Recognition of copper resistance protein C by a designed minibinder

Target, copper resistance protein C of Escherichia coli: HPELKSSVPQADSAVAAPEKIQLNFSENLTVKFSGAKLTMTGMKGMSSHSPMPVAAKVAPGADPKSMVIIPREPLPAGTYRVDWRAVSSDTHPITGNYTFTVK

Starting binder, 76 residues: MKLKKMEILITPDDEVFVYFNGFPLEVSMDENGNMSAEIWGEPDNLDEITEEDYKHIFKEVRKAKKSGKKYAVIIE

The two are predicted to dock like this:
């Protein structure tokens, strides 16, 4: 099964708005059947917030074990959840999630 | 007239993934046999999946499940 080895931005980090989110896995991916959803879960200065889907495409990374999430619009400051689905080249799917913050 | 390519993957656990015209989809069926799809990313273009496209996707998924195929490629 594919495992998420690292991400940029890192899980639980706070960073300047990234132009892309990179996910690095333990195995080669079939990116065509893999995917990700990006959700804004919090905004600075708000006490409660309904999760908001963020438009983003998913593309192969430079490495066959990586994929990238490219937001359609620059990400405003806030907290974000990445839900990812990785399908290995031998067709074993696994899902996971993590969060990061844009300052 | 553009040809729309569809690729279907059915995992050993009966999870159904479809790649249709740049959209990575997960297809599910409820207990009544109604099918639905969840989009797991967006393509580069601004195309949308029409209601007719969903009907076609669901038809091809049913065919693949009935035939026992785990991977299928459909053009058109």
């Amino acid at each position: 099964h594919p495992e998420l080895k690292s991400s940029v931005p890192q899980a639980d980090s706070a960073v300047a708005a990234p132009e892309k989110i990179q996910l690095n896995f333990s195995e080669n991916l079939t990116v065509k059947f893999s995917g990700a959803k990006l959700t804004m879960t919090g905004m600075k200065g708000m006490s409660s917030h309904s999760p908001m889907p963020v438009a983003a495409k998913v593309a192969p990374g430079a490495d066959p074990k990586s994929m990238v999430i490219i937001p359609r619009e620059p990400l405003p400051a806030g907290t974000y959840r990445v839900d990812w689905r990785a399908v290995s080249s031998d067709t074993h799917p696994i899902t996971g999630n993590y969060t990061f913050t844009v300052k | 007239m553009k040809l729309k390519k569809m690729e279907i993957l059915i995992t050993p656990d009966d999870e159904v993934f479809v790649y249709f015209n740049g959209f990575p989809l997960e297809v599910s069926m409820d207990e009544n046999g109604n099918m639905s799809a969840e989009i797991w990313g967006e393509p580069d273009n601004l195309d949308e999946i029409t209601e007719e496209d969903y009907k076609h996707i669901f038809k091809e998924v049913r065919k693949a499940k009935k035939s026992g195929k785990k991977y299928a490629v459909i053009i058109e």

The site consisted mainly of target β-strands, bordered by helical Lys32 and Phe33. The binder's fourth strand ran alongside, with backbone hydrogen bonds from Trp40 and Glu42 to target Ala36 and Ala56, respectively. Binder Trp40 lay across two target segments, Gly35 to Lys37 and Asp83 to Arg85, while binder Leu9, Phe17, Tyr19 and Tyr71 gathered around target Phe33. The site was also basic: its Lys32, Lys37, Lys57, Arg72 and Arg85 formed salt bridges with binder Glu7, Glu38, Asp44, Glu42 and Glu26, in that order.

All structures and effects on binding described here were computed, not measured. Each mutant was made from and compared with the reference, the best design up to that point.

1. With M1G, P24S and E42Y in place, predicted binding was slightly stronger than for the starting design, and this mutant became the reference. Binder Ser24 hydrogen-bonded to the backbone of target Lys32, which proline had only grazed. Binder Tyr42 kept the backbone bond to target Ala56 and exchanged the Arg72 salt bridge for packing that extended from target Ala55 to Ala56 and Arg72. Position 1 made no lasting contact. The gain could not be assigned to any single substitution.

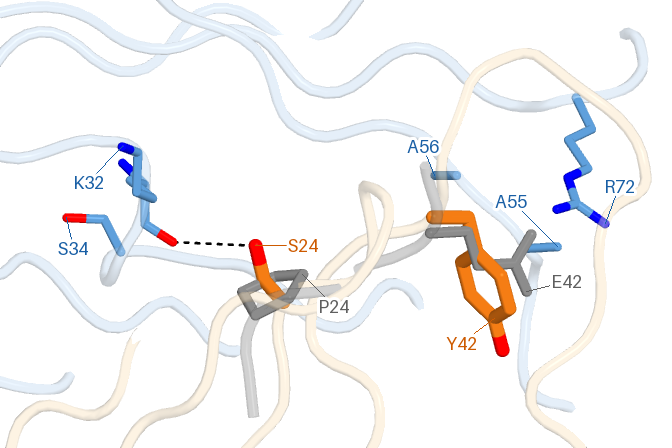
E42Y and P24S with target Lys32, Ser34, Ala55, Ala56 and Arg72; old side chains are gray, new ones orange and target residues blue. These views use one predicted model apiece and draw its polar contacts as dashes; only those that persist from model to model count as bonds in the text.

2. For the mutant carrying E15I and W40D, computed binding strength fell sharply, and the reference stood. No reliable bound arrangement emerged, so the new contacts were unknown. Binder Glu15 had merely brushed target Pro93, whereas Trp40 had covered the middle of the site. Replacing its broad indole with a small carboxylate was the likelier cause, although the substitutions were not separated.

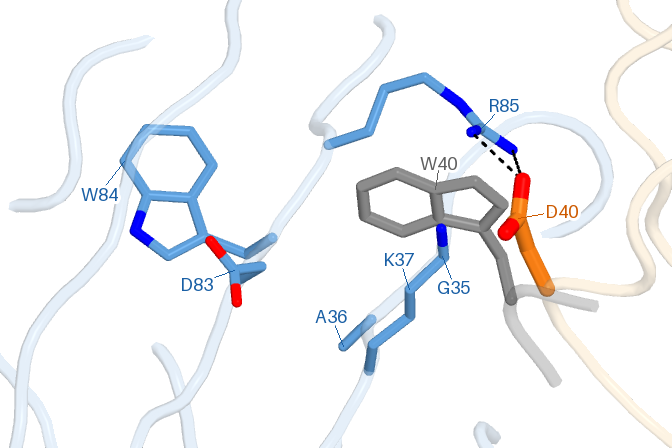
W40D with target Gly35 to Lys37 and Asp83 to Arg85.

3. After Y42W, the modelled interface was plausibly as stable as before, and tyrosine was retained. It had rested against target Ala55, Ala56 and Arg72, with a backbone bond to Ala56; tryptophan only skimmed target Ala36 and Ala56 to Val58. The contacts did not explain why this looser fit cost so little.

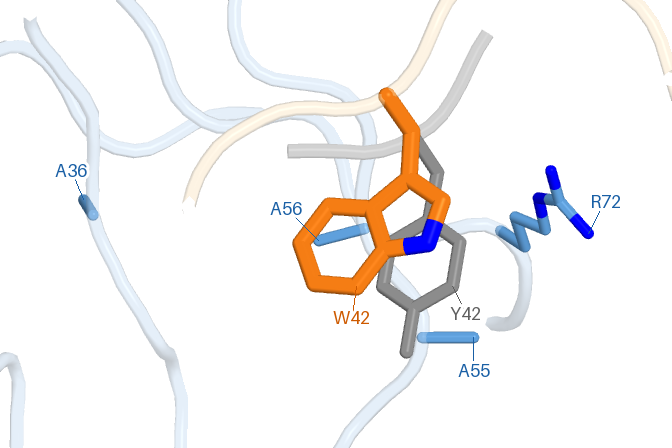
Y42W with target Ala36, Ala55, Ala56 and Arg72.

4. Carrying E15D, D47E and S67E, the binder was expected to attach about as firmly as the reference, which stayed. The exchanges at binder positions 15 and 47 preserved both charge and glancing contact with target Pro93 and Arg72, respectively, and position 67 remained uninvolved. Binder Leu46 settled against target Arg72 without evident benefit.

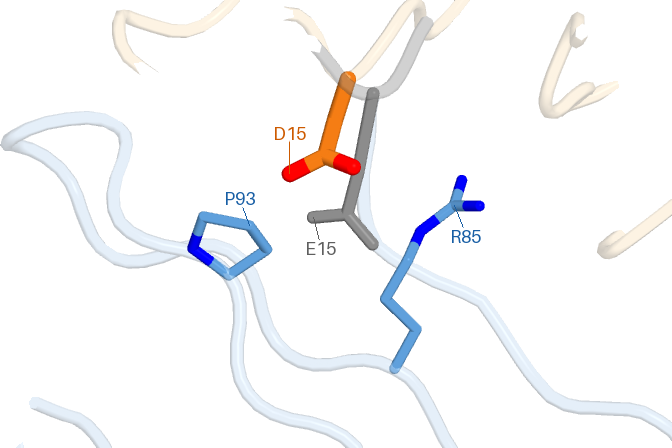
E15D with target Arg85 and Pro93.

5. With Y19N in place, predicted binding was stronger, and the mutant became the reference. Binder Tyr19 had simply leaned on target Lys32; asparagine kept that contact and added a hydrogen bond to its backbone, while binder Ser24 lost its own bond there. This single substitution suggested that a compact amide suited the accessible backbone better than an aromatic ring did.

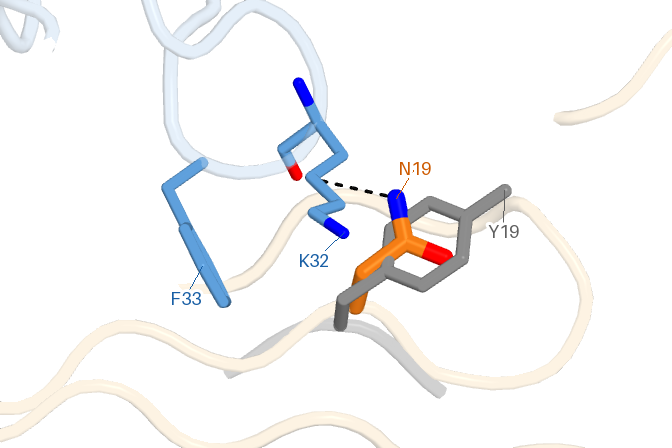
Y19N with target Lys32 and Phe33.

6. For the M35L, K70D and E76Q mutant, computed binding strength held about level, and the substitutions were dropped. None of these positions engaged the target steadily before or after. New contacts elsewhere, including a salt bridge from binder Glu15 to target Arg85, brought no net advantage.

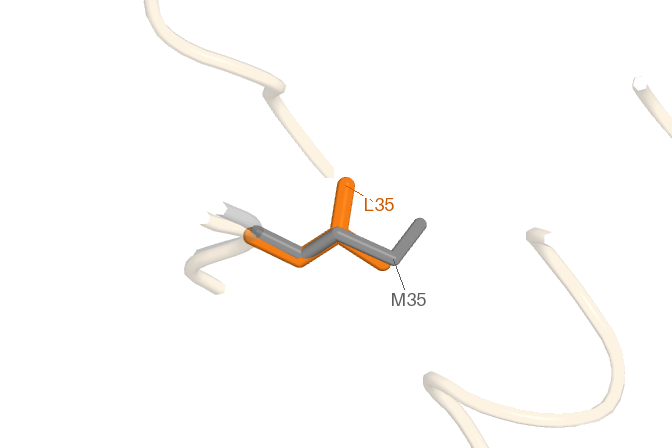
M35L, with no target residue near enough to be drawn.

7. The modelled interface after D44E was plausibly as stable as that of the reference, which was kept. In this binder loop, glutamate lay against target Lys57 and formed a salt bridge with it, just as aspartate had. The flexible lysine apparently accommodated either length of acid.

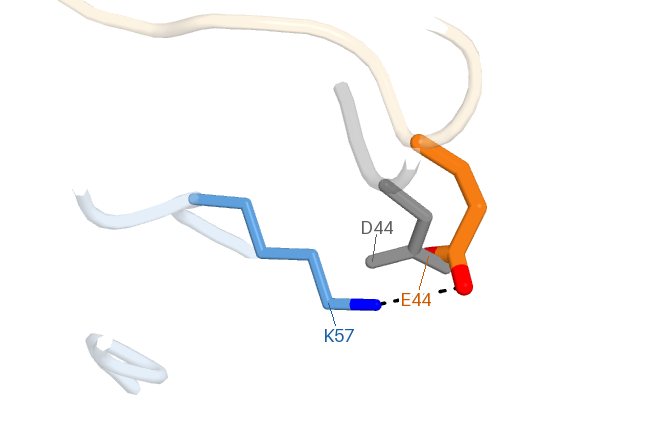
D44E with target Lys57.

8. Carrying D44I, the binder was predicted to attach with about equal firmness, leaving the reference unchanged. Isoleucine gave up the salt bridge to target Lys57 and met target Ala59 instead, as other contacts shifted. The bridge thus seemed dispensable, perhaps because exposed ion pairs gain little over their interactions with water.

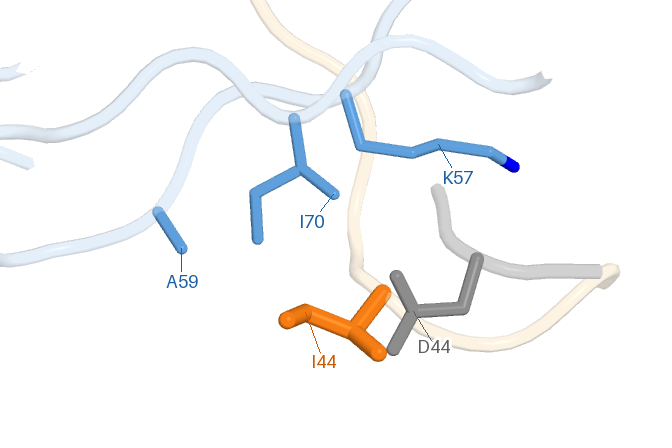
D44I with target Lys57, Ala59 and Ile70.

9. With G41E in place, predicted binding was far weaker, and the mutant was discarded. Binder Gly41 had made only faint contact with target Ala56 and Val58. Glutamate pressed against Val58 and bonded to its backbone, but binder Trp40 lost its backbone bond to target Ala36, and binder Glu38 its packing with target Lys37. The added side chain probably disturbed the pairing of the strands, a loss that its own contacts could not repay.

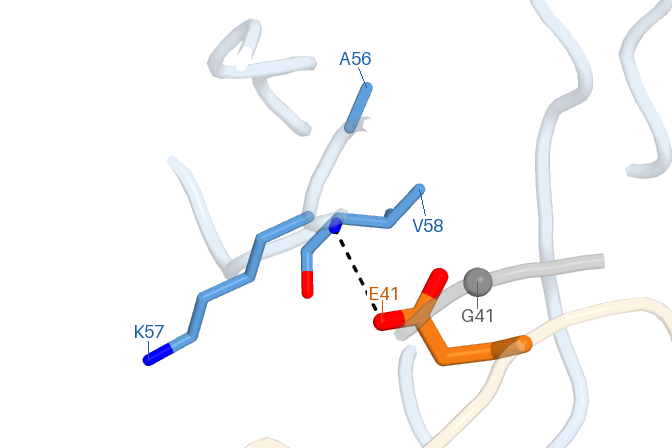
G41E with target Ala56, Lys57 and Val58.

10. For the mutant combining S24A and G41E, computed binding strength shrank greatly, and the reference stood. Binder Ala24 lacked the hydrogen bond that serine had made to the backbone of target Ser34. Binder Glu41 again engaged target Val58, and the bond from binder Trp40 to target Ala36 again disappeared. Since G41E alone had caused a large loss, little could be inferred about S24A.

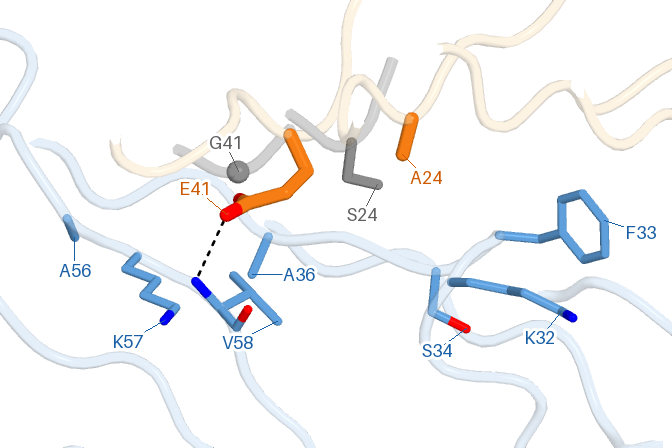
G41E and S24A with target Lys32 to Ser34, Ala36 and Ala56 to Val58.

11. After D14G, S24L and K70R, the modelled interface was plausibly no more or less stable, and none was carried forward. Binder Leu24 traded the serine's bond to target Ser34 for packing against target Lys32 and Val58, and binder Tyr71 gained a hydrogen bond to that lysine. These gains may have offset the loss. Binder positions 14 and 70 had no persistent target contact in either form.

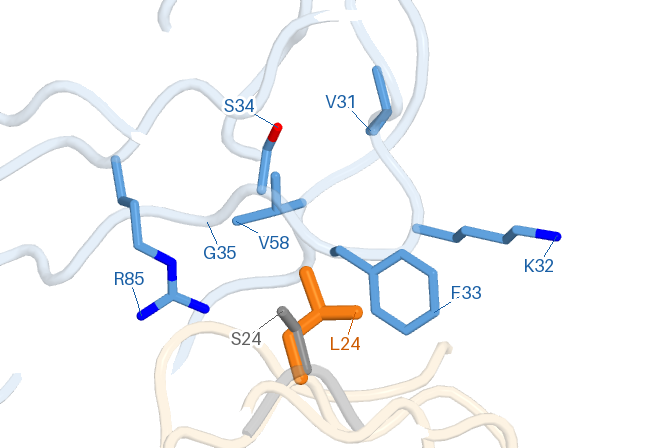
S24L with target Val31 to Gly35, Val58 and Arg85.

12. Carrying N32K, I39V and D44P, the binder was expected to hold about as firmly, so the reference remained. Binder position 32 stayed outside the interface, and Val39, like isoleucine, only grazed target Lys37. Binder Pro44 replaced the salt bridge to target Lys57 with a hydrogen bond from its own backbone, a further sign that this loop position did not need a charge.

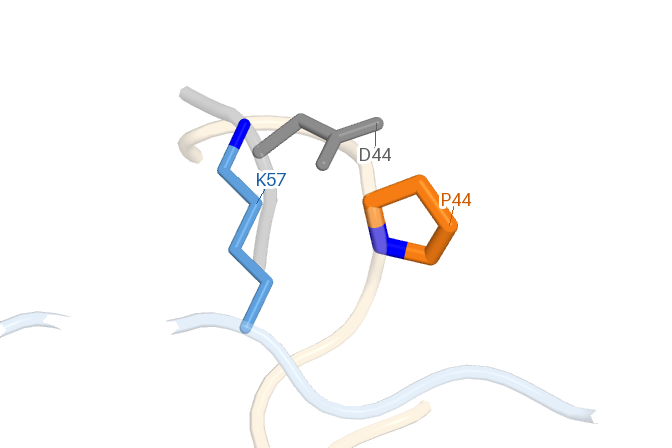
D44P with target Lys57.

13. With N19Q, E38D and W40Y in place, predicted binding was much weaker, and the mutant was set aside. Binder Gln19 kept the bond to the backbone of target Lys32. Binder Asp38 kept the salt bridge to target Lys37 but lost the accompanying packing. Binder Tyr40 preserved the strand pairing yet no longer reached target Asp83 or Trp84. The smaller ring was a plausible cause, but it was not tested alone, and binder Glu7 and Ser24 also lost contacts.

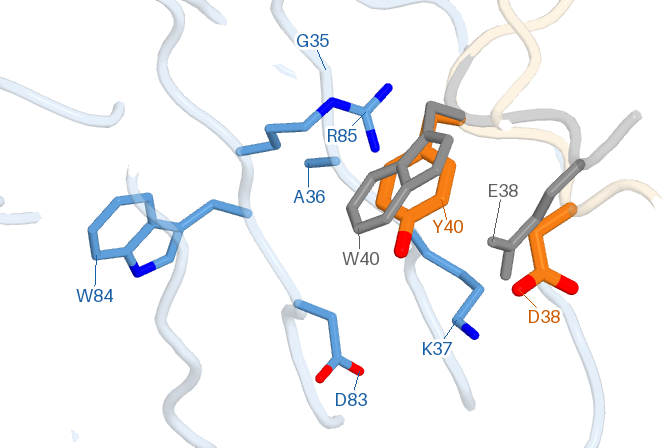
W40Y and E38D with target Gly35 to Lys37 and Asp83 to Arg85.

14. For the E7D and N45P mutant, computed binding strength grew, making it the reference. Binder Asp7 retained the glutamate's salt bridge to target Lys32 and its packing with Lys32 and Phe33. Binder Pro45 nestled against target Ala55, Ala56 and Arg72, where asparagine had scarcely reached Arg72. Binder Ser24 gained bonds to the backbone of target Lys32 and Phe33, although binder Trp40, Tyr42 and Asp44 each shed some packing. The rigid proline ring, a closer fit around the shorter acid, or both could have been responsible.

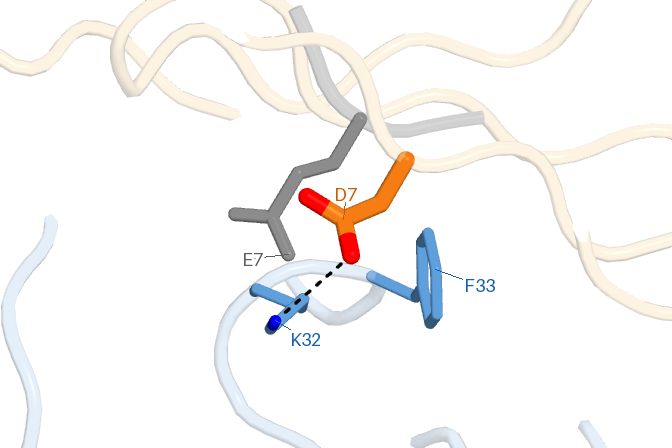
E7D with target Lys32 and Phe33.

15. After L9W, W40Q and P43E, the interface was predicted to be far less stable, and the reference was kept. The mutant could not be placed reliably on the target. Binder Leu9 had fitted against target Phe33 and Thr91, and binder Pro43 had lightly touched target Lys57. Loss of the broad Trp40 contact was again a likely factor, but crowding at position 9 or a looser loop could also have contributed.

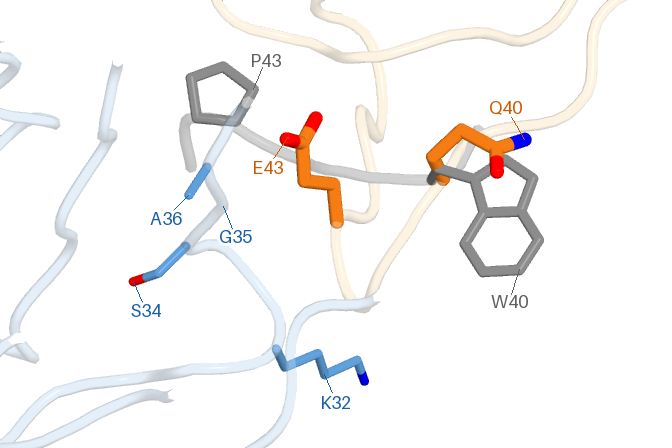
W40Q and P43E, with the old binder laid onto the new pose, beside target Lys32 and Ser34 to Ala36.

The best design overall was mutant 14: GKLKKMDILITPDDEVFVNFNGFSLEVSMDENGNMSAEIWGYPDPLDEITEEDYKHIFKEVRKAKKSGKKYAVIIE

It carried M1G, E7D, Y19N, P24S, E42Y and N45P. Its predicted binding was far stronger than that of the starting binder, with moderate confidence in the modelled interface.

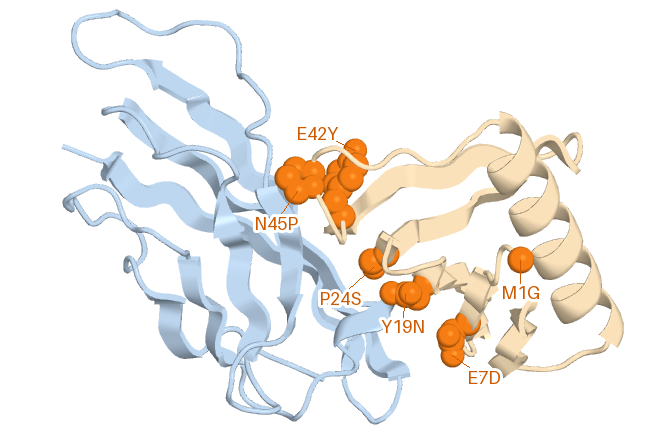
The final complex, with the target pale blue, the binder pale orange and side chains that differ from the start as orange spheres.

The predictions favored a binder strand paired with the target backbone at Ala36 and at Ala56 or Val58, bearing tryptophan at position 40, glycine at 41 and, less certainly, an aromatic residue at 42. Around target Lys32 to Ser34, they favored small hydrogen-bonding side chains, binder Asn19 and Ser24, although leucine was tolerated at 24. The best design also placed Pro45 against target Ala55, Ala56 and Arg72, kept Leu9, Phe17 and Tyr71 around target Phe33, and set acids at 7, 26 and 38 opposite target Lys32, Arg85 and Lys37; none of these was tested in isolation. Binder position 44 accepted acidic, aliphatic or proline side chains. The changes to avoid were glutamate at 41 and, on the evidence of combined substitutions, replacement of Trp40: every mutant with either was predicted to bind far more weakly.